# Side-chain changes in a minibinder against nucleoid-associated protein IAA54_10665

The starting design is an 89-residue, four-helix minibinder that rests mainly through its first and fourth helices on nucleoid-associated protein IAA54_10665, from the Terrabacteria group. All structures and binding effects described here are computed, not measured.

Target sequence: MKARLPQGYGSGGAANIQQLAKQAQKLQAQMDAINAELEVKEYSATAGGDAVKAVVTGKMEIKSLEIKPEVVDPEDIEMLSDLITAAVNEALRSASDDKEDRMEEISNGINMPGLF

Starting binder sequence: GEAEIRAQFRRVLAFLRHYENRHLARGSPLYREWAALAARLEAMSEDDPEYAGIDARYEEVDREYDREIKAKGMEPVTAMIIQLEAALA

Predicted structure:
Amino acid sequence: MKARLPQGYGSGGAANIQQLAKQAQKLQAQMDAINAELEVKEYSATAGGDAVKAVVTGKMEIKSLEIKPEVVDPEDIEMLSDLITAAVNEALRSASDDKEDRMEEISNGINMPGLF
Amino acid sequence: GEAEIRAQFRRVLAFLRHYENRHLARGSPLYREWAALAARLEAMSEDDPEYAGIDARYEEVDREYDREIKAKGMEPVTAMIIQLEAALA
């Protein structure tokens, strides 16, 4: 911490830069591998029991919506909209949580002795 | 090349800052107070009547932040962030 002040850390030597670049390359490769794996993964959630099912991808895109006719009521469009929104948001949360969990595994490796 | 190395440093720095913000107090009031005091001391003359008081507060906050980093085992992450910030300055 104390070495963070005063500002002026531009005096790092060439050996320090080379070591830093190797560490950065390793972390970047791990991040890229996780992103590639998660890109094709699918996440689903339901709302209203099984009345609405949403499927999204790790790219945070909706792949499909499955809607049972029983919840399609012209006199209550707001309820249908709410069910779709809930299912999609839950599926997106699952995708986001999975990505954060996988990325945290990389960060935990930084905290282990021997990574650096 | 140099441009590619710097771009990689920026991507990794962003990743480490995200992790630090989730699990360490860099985005916390304590870190923000530490940073503000450091900036203020850098801009001040040591002859300023307020310097000693601000310096004392800075040292207290610095010790508290160091304790938080050690308690959470985050020294390697924080050290790499500092190195990347210096390399990109």

Binder Phe9, Val12, Met80 and Leu84 cover a nonpolar helical face formed by target Leu20, Ala21, Ala24 and Leu27, while binder Phe15 meets target Met31, Met103 and Ile106. Further along helix 1, binder His18, Arg22 and His23 make polar contacts with target Glu100 and Glu104. Binder Trp34 and Asp66 touch the target's N-terminal loop.

## 1. Ala79 to Met

Mutating binder Ala79 to Met leaves predicted binding about the same. The alanine, on helix 4, has no steady target contact, whereas methionine reaches target Tyr9 in a shifted pose. The added contact brings no evident benefit, and the starting design remains the current lead.

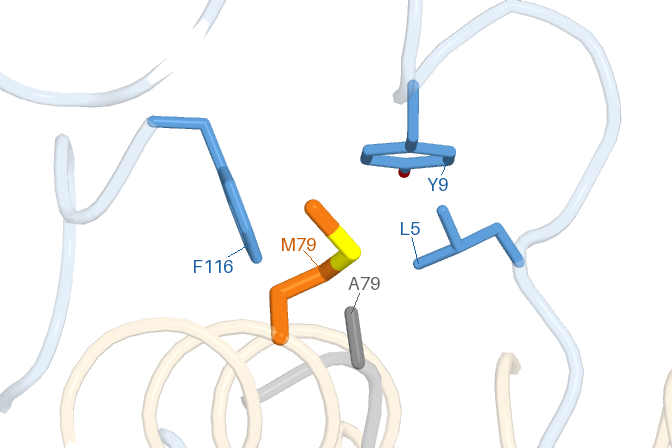
Ala79 to Met, with the old binder overlaid on the new pose, the old side chain in gray, the new one in orange, and target Leu5, Tyr9 and Phe116 in blue. These views use one predicted model apiece and draw its polar contacts as dashes; a bond that most other predictions lack is treated as absent in the text.

## 2. Glu75 to Val

The Glu75 to Val variant is a comparable predicted binder to the current lead. This helix 4 position goes from having no consistent partner to lying against target Tyr9, and the pose moves. Reaching that ring is again insufficient, so the mutation is not kept.

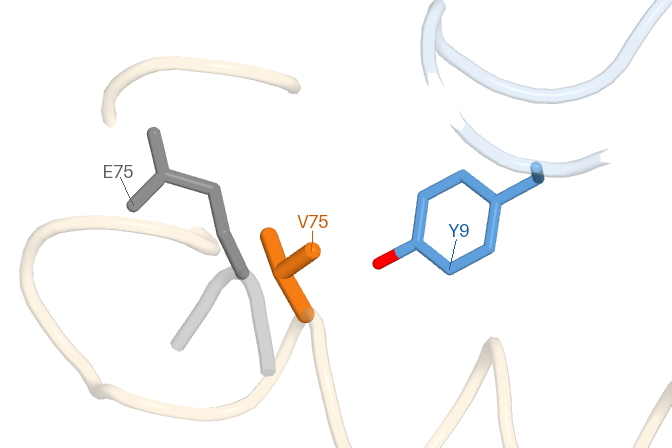
Glu75 to Val, shown with target Tyr9.

## 3. Arg63 to Gln

Changing binder Arg63 to Gln makes little difference to predicted binding. Neither side chain engages the target steadily from helix 3. As the pose shifts, binder Ile82 gains contact with target Leu5 while binder Met80 loses target Leu27, changes that may offset each other. The current lead stands.

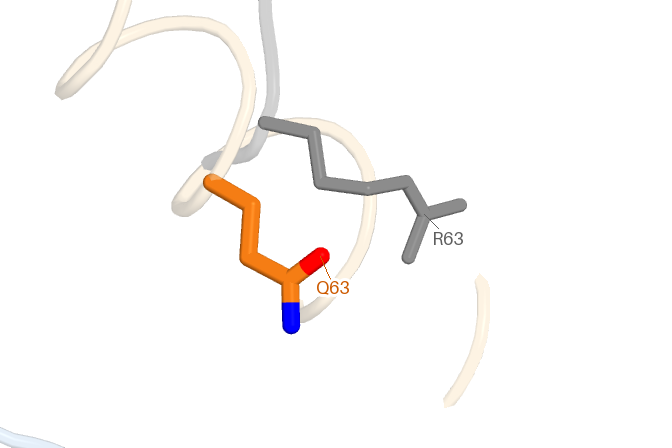
Arg63 to Gln, with the old binder overlaid on the new pose and no target residue near enough to draw.

## 4. Asp66 to Asn and Leu84 to Ala

Together, Asp66 to Asn and Leu84 to Ala give a far poorer predicted binder. In the current lead, Asp66 on helix 3 touches target Met1, and Leu84 on helix 4 rests on target Leu20. The variant cannot be placed reliably, so its contacts are unknown. Alanine probably covers Leu20 less well, but the lost charge at position 66 may also matter. Neither mutation is kept.

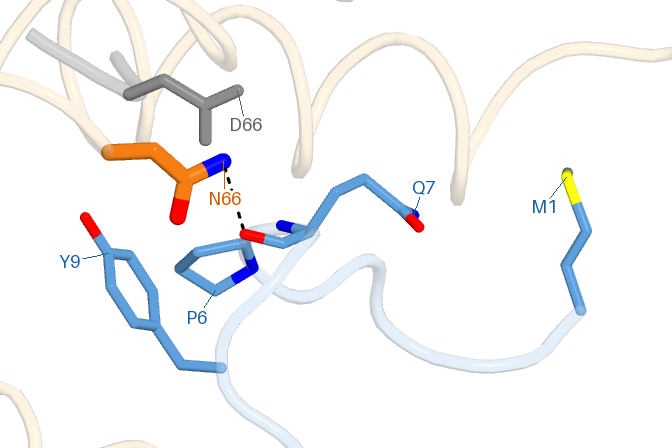
Asp66 to Asn, shown with target Met1, Pro6, Gln7 and Tyr9.

## 5. Gln8 to Val and Phe15 to Asn

The variant combining Gln8 to Val with Phe15 to Asn is a poorer predicted binder and is dropped. Binder Gln8 originally lies along target Ala24, Gln25 and Gln28, while Phe15 bridges two target helices through Met31, Met103 and Ile106. No dependable pose emerges for the variant. A small polar amide seems ill suited to replace the ring, although the two mutations' effects cannot be separated.

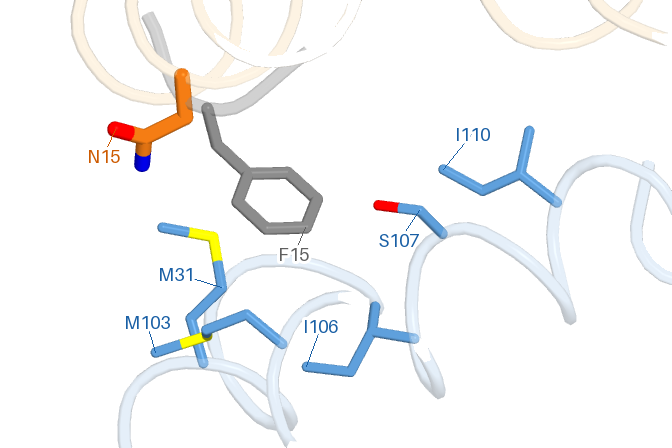
Phe15 to Asn, overlaid on the earlier pose, with target Met31, Met103, Ile106, Ser107 and Ile110.

## 6. Gly73 to Ser

Predicted binding is essentially unchanged by Gly73 to Ser. Although the pose shifts, this binder loop residue only grazes target Asn111 in either form, suggesting that it contributes little to the interface. The current lead keeps its glycine.

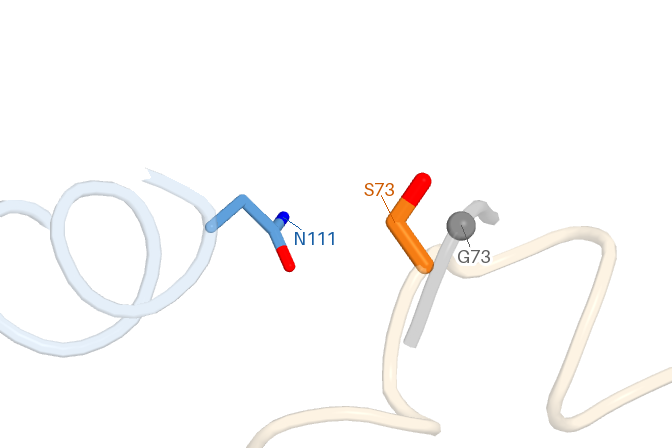
Gly73 to Ser near target Asn111, with the old binder overlaid on the new pose.

## 7. Gln8 to His and Ala87 to Asp

Pairing Gln8 to His with Ala87 to Asp produces a much poorer predicted binder, which is discarded. Its placement on the target is uncertain. In the current lead, Ala87 on helix 4 brushes target Ile17 and Leu20, so aspartate may bring a charge unfavorably close to nonpolar side chains. The histidine ring could also fit less well than glutamine against target Ala24, Gln25 and Gln28.

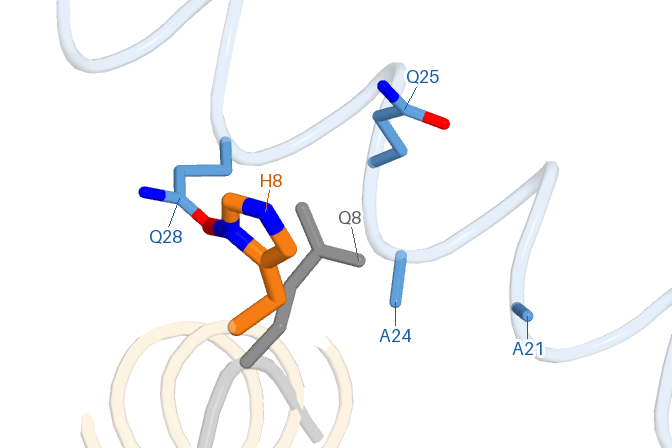
Gln8 to His, shown with target Ala21, Ala24, Gln25 and Gln28.

## 8. Asp66 to Leu and Met80 to Ser

With Asp66 to Leu and Met80 to Ser, the design is a poorer predicted binder, and the current lead is retained. Binder Met80 normally spans target Leu20, Gln23, Ala24 and Leu27, a surface that serine is probably too short and polar to cover. Replacing binder Asp66 beside target Met1 may contribute too, and there is no trustworthy pose to clarify this.

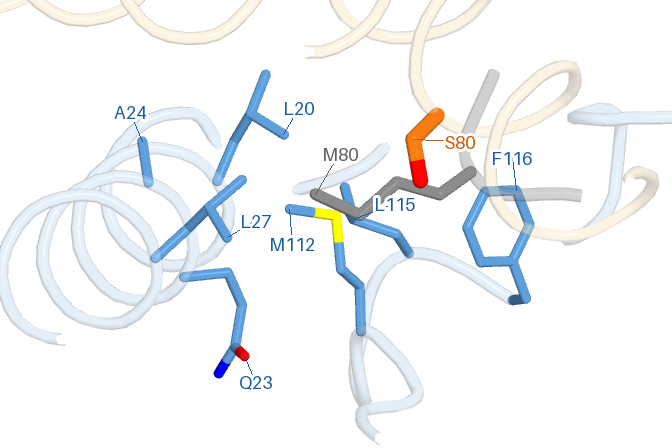
Met80 to Ser, with target residues including Leu20, Gln23, Ala24 and Leu27.

## 9. Phe15 to Asp

Phe15 to Asp alone makes a poorer predicted binder and is not kept. The variant has no well-defined pose, but the single mutation ties the loss to this binder position. The nonpolar patch of target Met31, Met103 and Ile106 likely favors a large hydrophobic partner over a carboxylate, consistent with the earlier variant carrying asparagine here.

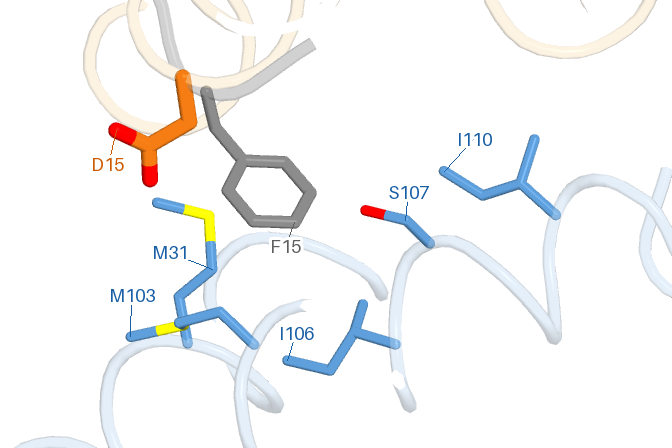
Phe15 to Asp, overlaid on the earlier pose, with target Met31, Met103, Ile106, Ser107 and Ile110.

## 10. Arg11 to Ala

Trimming binder Arg11 to Ala yields a similar predicted binder. Arginine, on helix 1, lies against target Gln28 and hydrogen bonds to it, while alanine only skims Gln28 and Met31. That bond appears dispensable, perhaps because water can replace it. The current lead is unchanged.

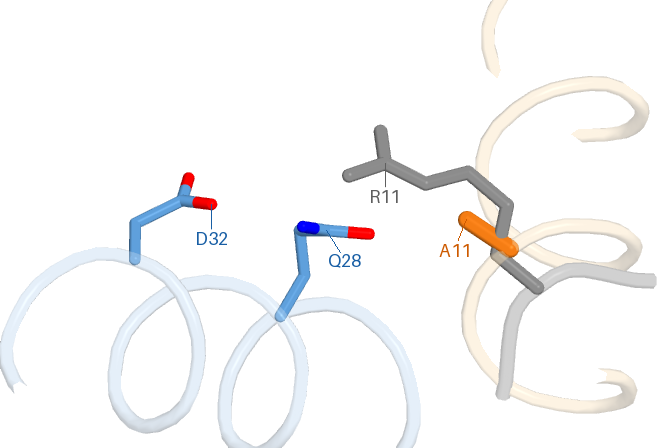
Arg11 to Ala, shown with target Gln28 and Asp32.

## 11. Arg22 to Asn and Met80 to Asn

The combination of Arg22 to Asn and Met80 to Asn is a far poorer predicted binder and is set aside. With no reliable new pose, the explanation rests on the old contacts. Neutral asparagine cannot reproduce the salt bridge from binder Arg22 to target Glu100, and it probably substitutes badly for methionine against target Leu20 and Leu27. Either loss could dominate.

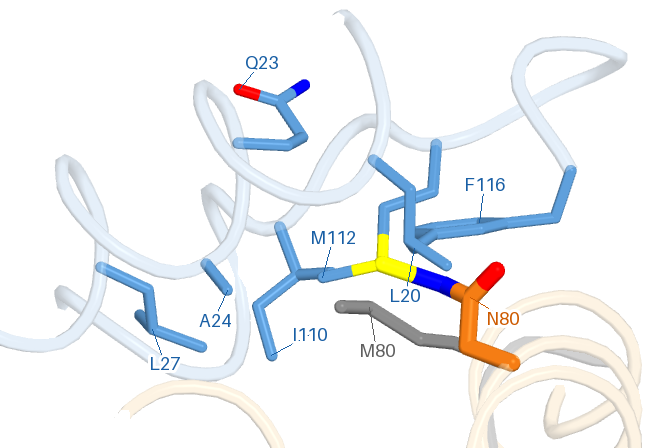
Met80 to Asn, with target residues including Leu20, Gln23, Ala24 and Leu27.

## 12. Leu16 to Pro and His23 to Phe

Introducing Leu16 to Pro and His23 to Phe gives a much poorer predicted binder, with no settled pose. Binder Leu16 has only glancing contact with target Leu27 and Ile110, but proline could distort helix 1. Phenylalanine also cannot make the hydrogen bond from binder His23 to target Glu104. Both are plausible causes, and neither mutation is retained.

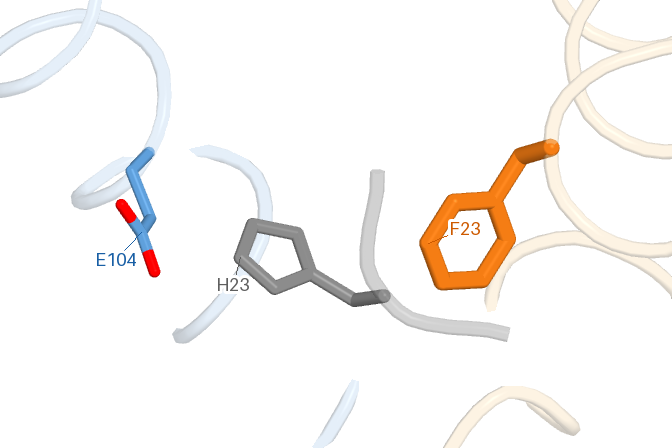
His23 to Phe, overlaid on the earlier pose, with target Glu104.

## 13. Gln8 to Thr and Thr78 to Leu

The variant with Gln8 to Thr and Thr78 to Leu is a better predicted binder. Binder Thr8 preserves the packing against target Ala24, Gln25 and Gln28 and adds a hydrogen bond to Gln28. On helix 4, where threonine scarcely reached target Arg4, Leu78 makes a nonpolar contact with target Leu5.

The pose also shifts: binder Val12 meets target Gln28, binder Tyr31 meets target Met1, and binder Asp62 forms a salt bridge with target Arg4. The gain cannot be assigned to either mutation alone, and both pass into the current lead.

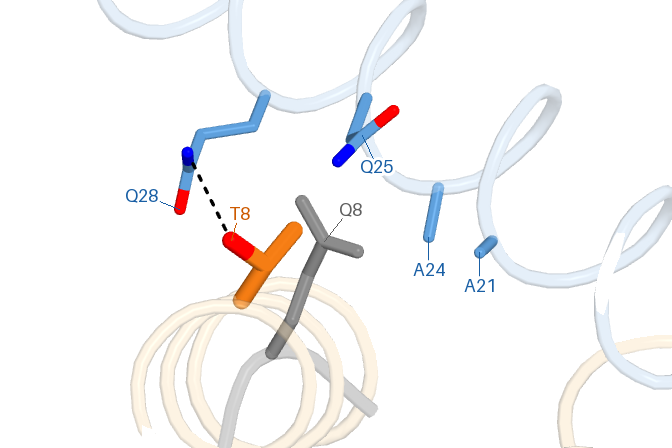
Gln8 to Thr, shown with target Ala21, Ala24, Gln25 and Gln28.

## 14. Arg22 to Lys

Changing Arg22 to Lys gives a better predicted binder, which becomes the current lead. Arginine by now forms salt bridges with target Glu100 and Glu104, and lysine keeps both while giving up the packing against Glu100. Binder Tyr19 gains packing and hydrogen bonds there, including one to the backbone, so the slimmer lysine may be making room for it. In exchange, Tyr19 loses its bond to target Asn108, and binder Val77 leaves target Ile110.

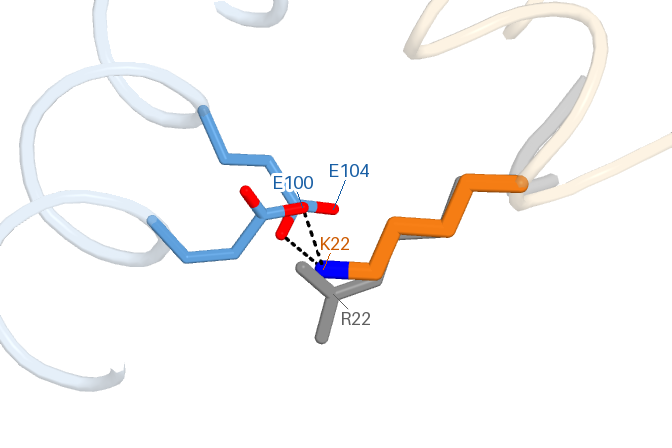
Arg22 to Lys, shown with target Glu100 and Glu104.

## 15. Ala25 to Arg

The Ala25 to Arg variant is about level with the current lead in predicted binding. Arginine reaches from the end of binder helix 1 to target Met1, where alanine had no persistent contact. Touching a potentially mobile chain end may be worth little, and the mutation is not adopted.

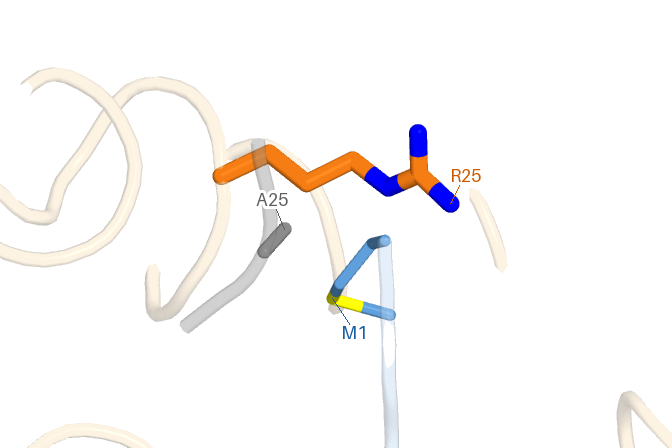
Ala25 to Arg, shown with target Met1.

## 16. Glu75 to Trp

Glu75 to Trp leaves predicted binding much as it was. In the current lead, binder Glu75 lies against target Pro6 and Tyr9 and hydrogen bonds to Tyr9. Tryptophan keeps the packing and adds target Leu5, but loses that bond. Binder Trp34 and Asp62 also lose target Arg4, and binder Lys70 loses target Pro6. The bulky ring may cost as much as it adds, and it is not kept.

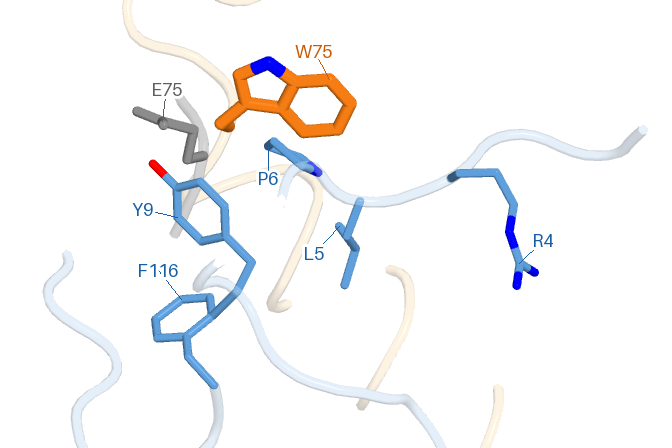
Glu75 to Trp, shown with target Arg4, Leu5, Pro6, Tyr9 and Phe116.

## 17. Glu75 to Val

Made on the current lead, Glu75 to Val produces a better predicted binder and is carried forward. Valine gives up the hydrogen bond but stays against target Pro6 and Tyr9, and binder Ala79 gains contact with target Leu115. A compact nonpolar side chain seems to fit without the losses that accompany tryptophan. The same mutation was neutral in variant 2, so its benefit probably depends on the intervening mutations and the accompanying change in pose.

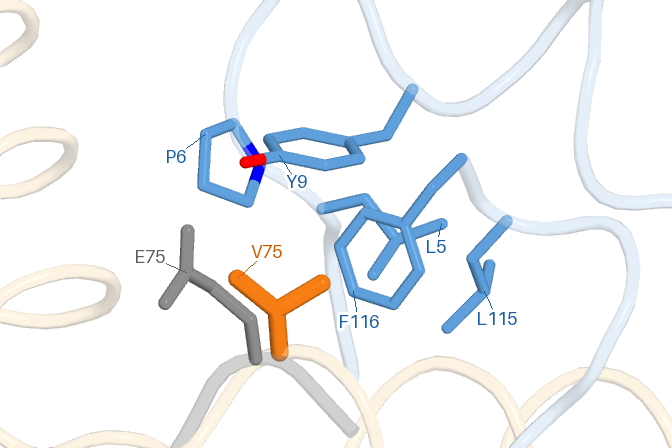
Glu75 to Val, shown with target Leu5, Pro6, Tyr9, Leu115 and Phe116.

## The final design

The best design overall carries Gln8 to Thr, Arg22 to Lys, Glu75 to Val and Thr78 to Leu. It is a far better predicted binder than the start, and its interface is modelled with confidence.

Final binder sequence: GEAEIRATFRRVLAFLRHYENKHLARGSPLYREWAALAARLEAMSEDDPEYAGIDARYEEVDREYDREIKAKGMVPVLAMIIQLEAALA

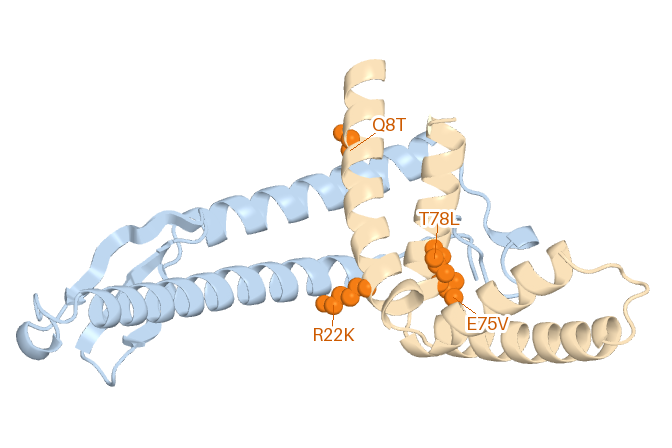
The whole final complex, with the target in pale blue, the binder in pale orange and the side chains that differ from the start as orange spheres.

## What the target wants from a binder

The predictions favor a hydrophobic core, with binder Phe15 against target Met31, Met103 and Ile106, and binder Phe9, Val12, Met80 and Leu84 along the target helix from Leu20 to Leu27. Beside it, they favor a positive charge at binder position 22, lysine over arginine, facing target Glu100 and Glu104, with binder His18, Tyr19 and His23 supplying hydrogen bonds.

Binder Thr8, bonded to target Gln28, and binder Leu78, finally resting on target Ala3, are favored as a pair. With these and Lys22 present, a compact valine at binder position 75 suits target Pro6 and Tyr9, while binder Asp62 and Asp66 pair with target Arg4.

Larger side chains at binder positions 25, 75 and 79 add contacts without a predicted gain. The clearest thing to avoid is a small polar or acidic residue at position 15. On the less direct evidence of paired mutations, the predictions also disfavor short polar residues at 80, a shortened side chain at 84, an acid at 87 and proline within helix 1.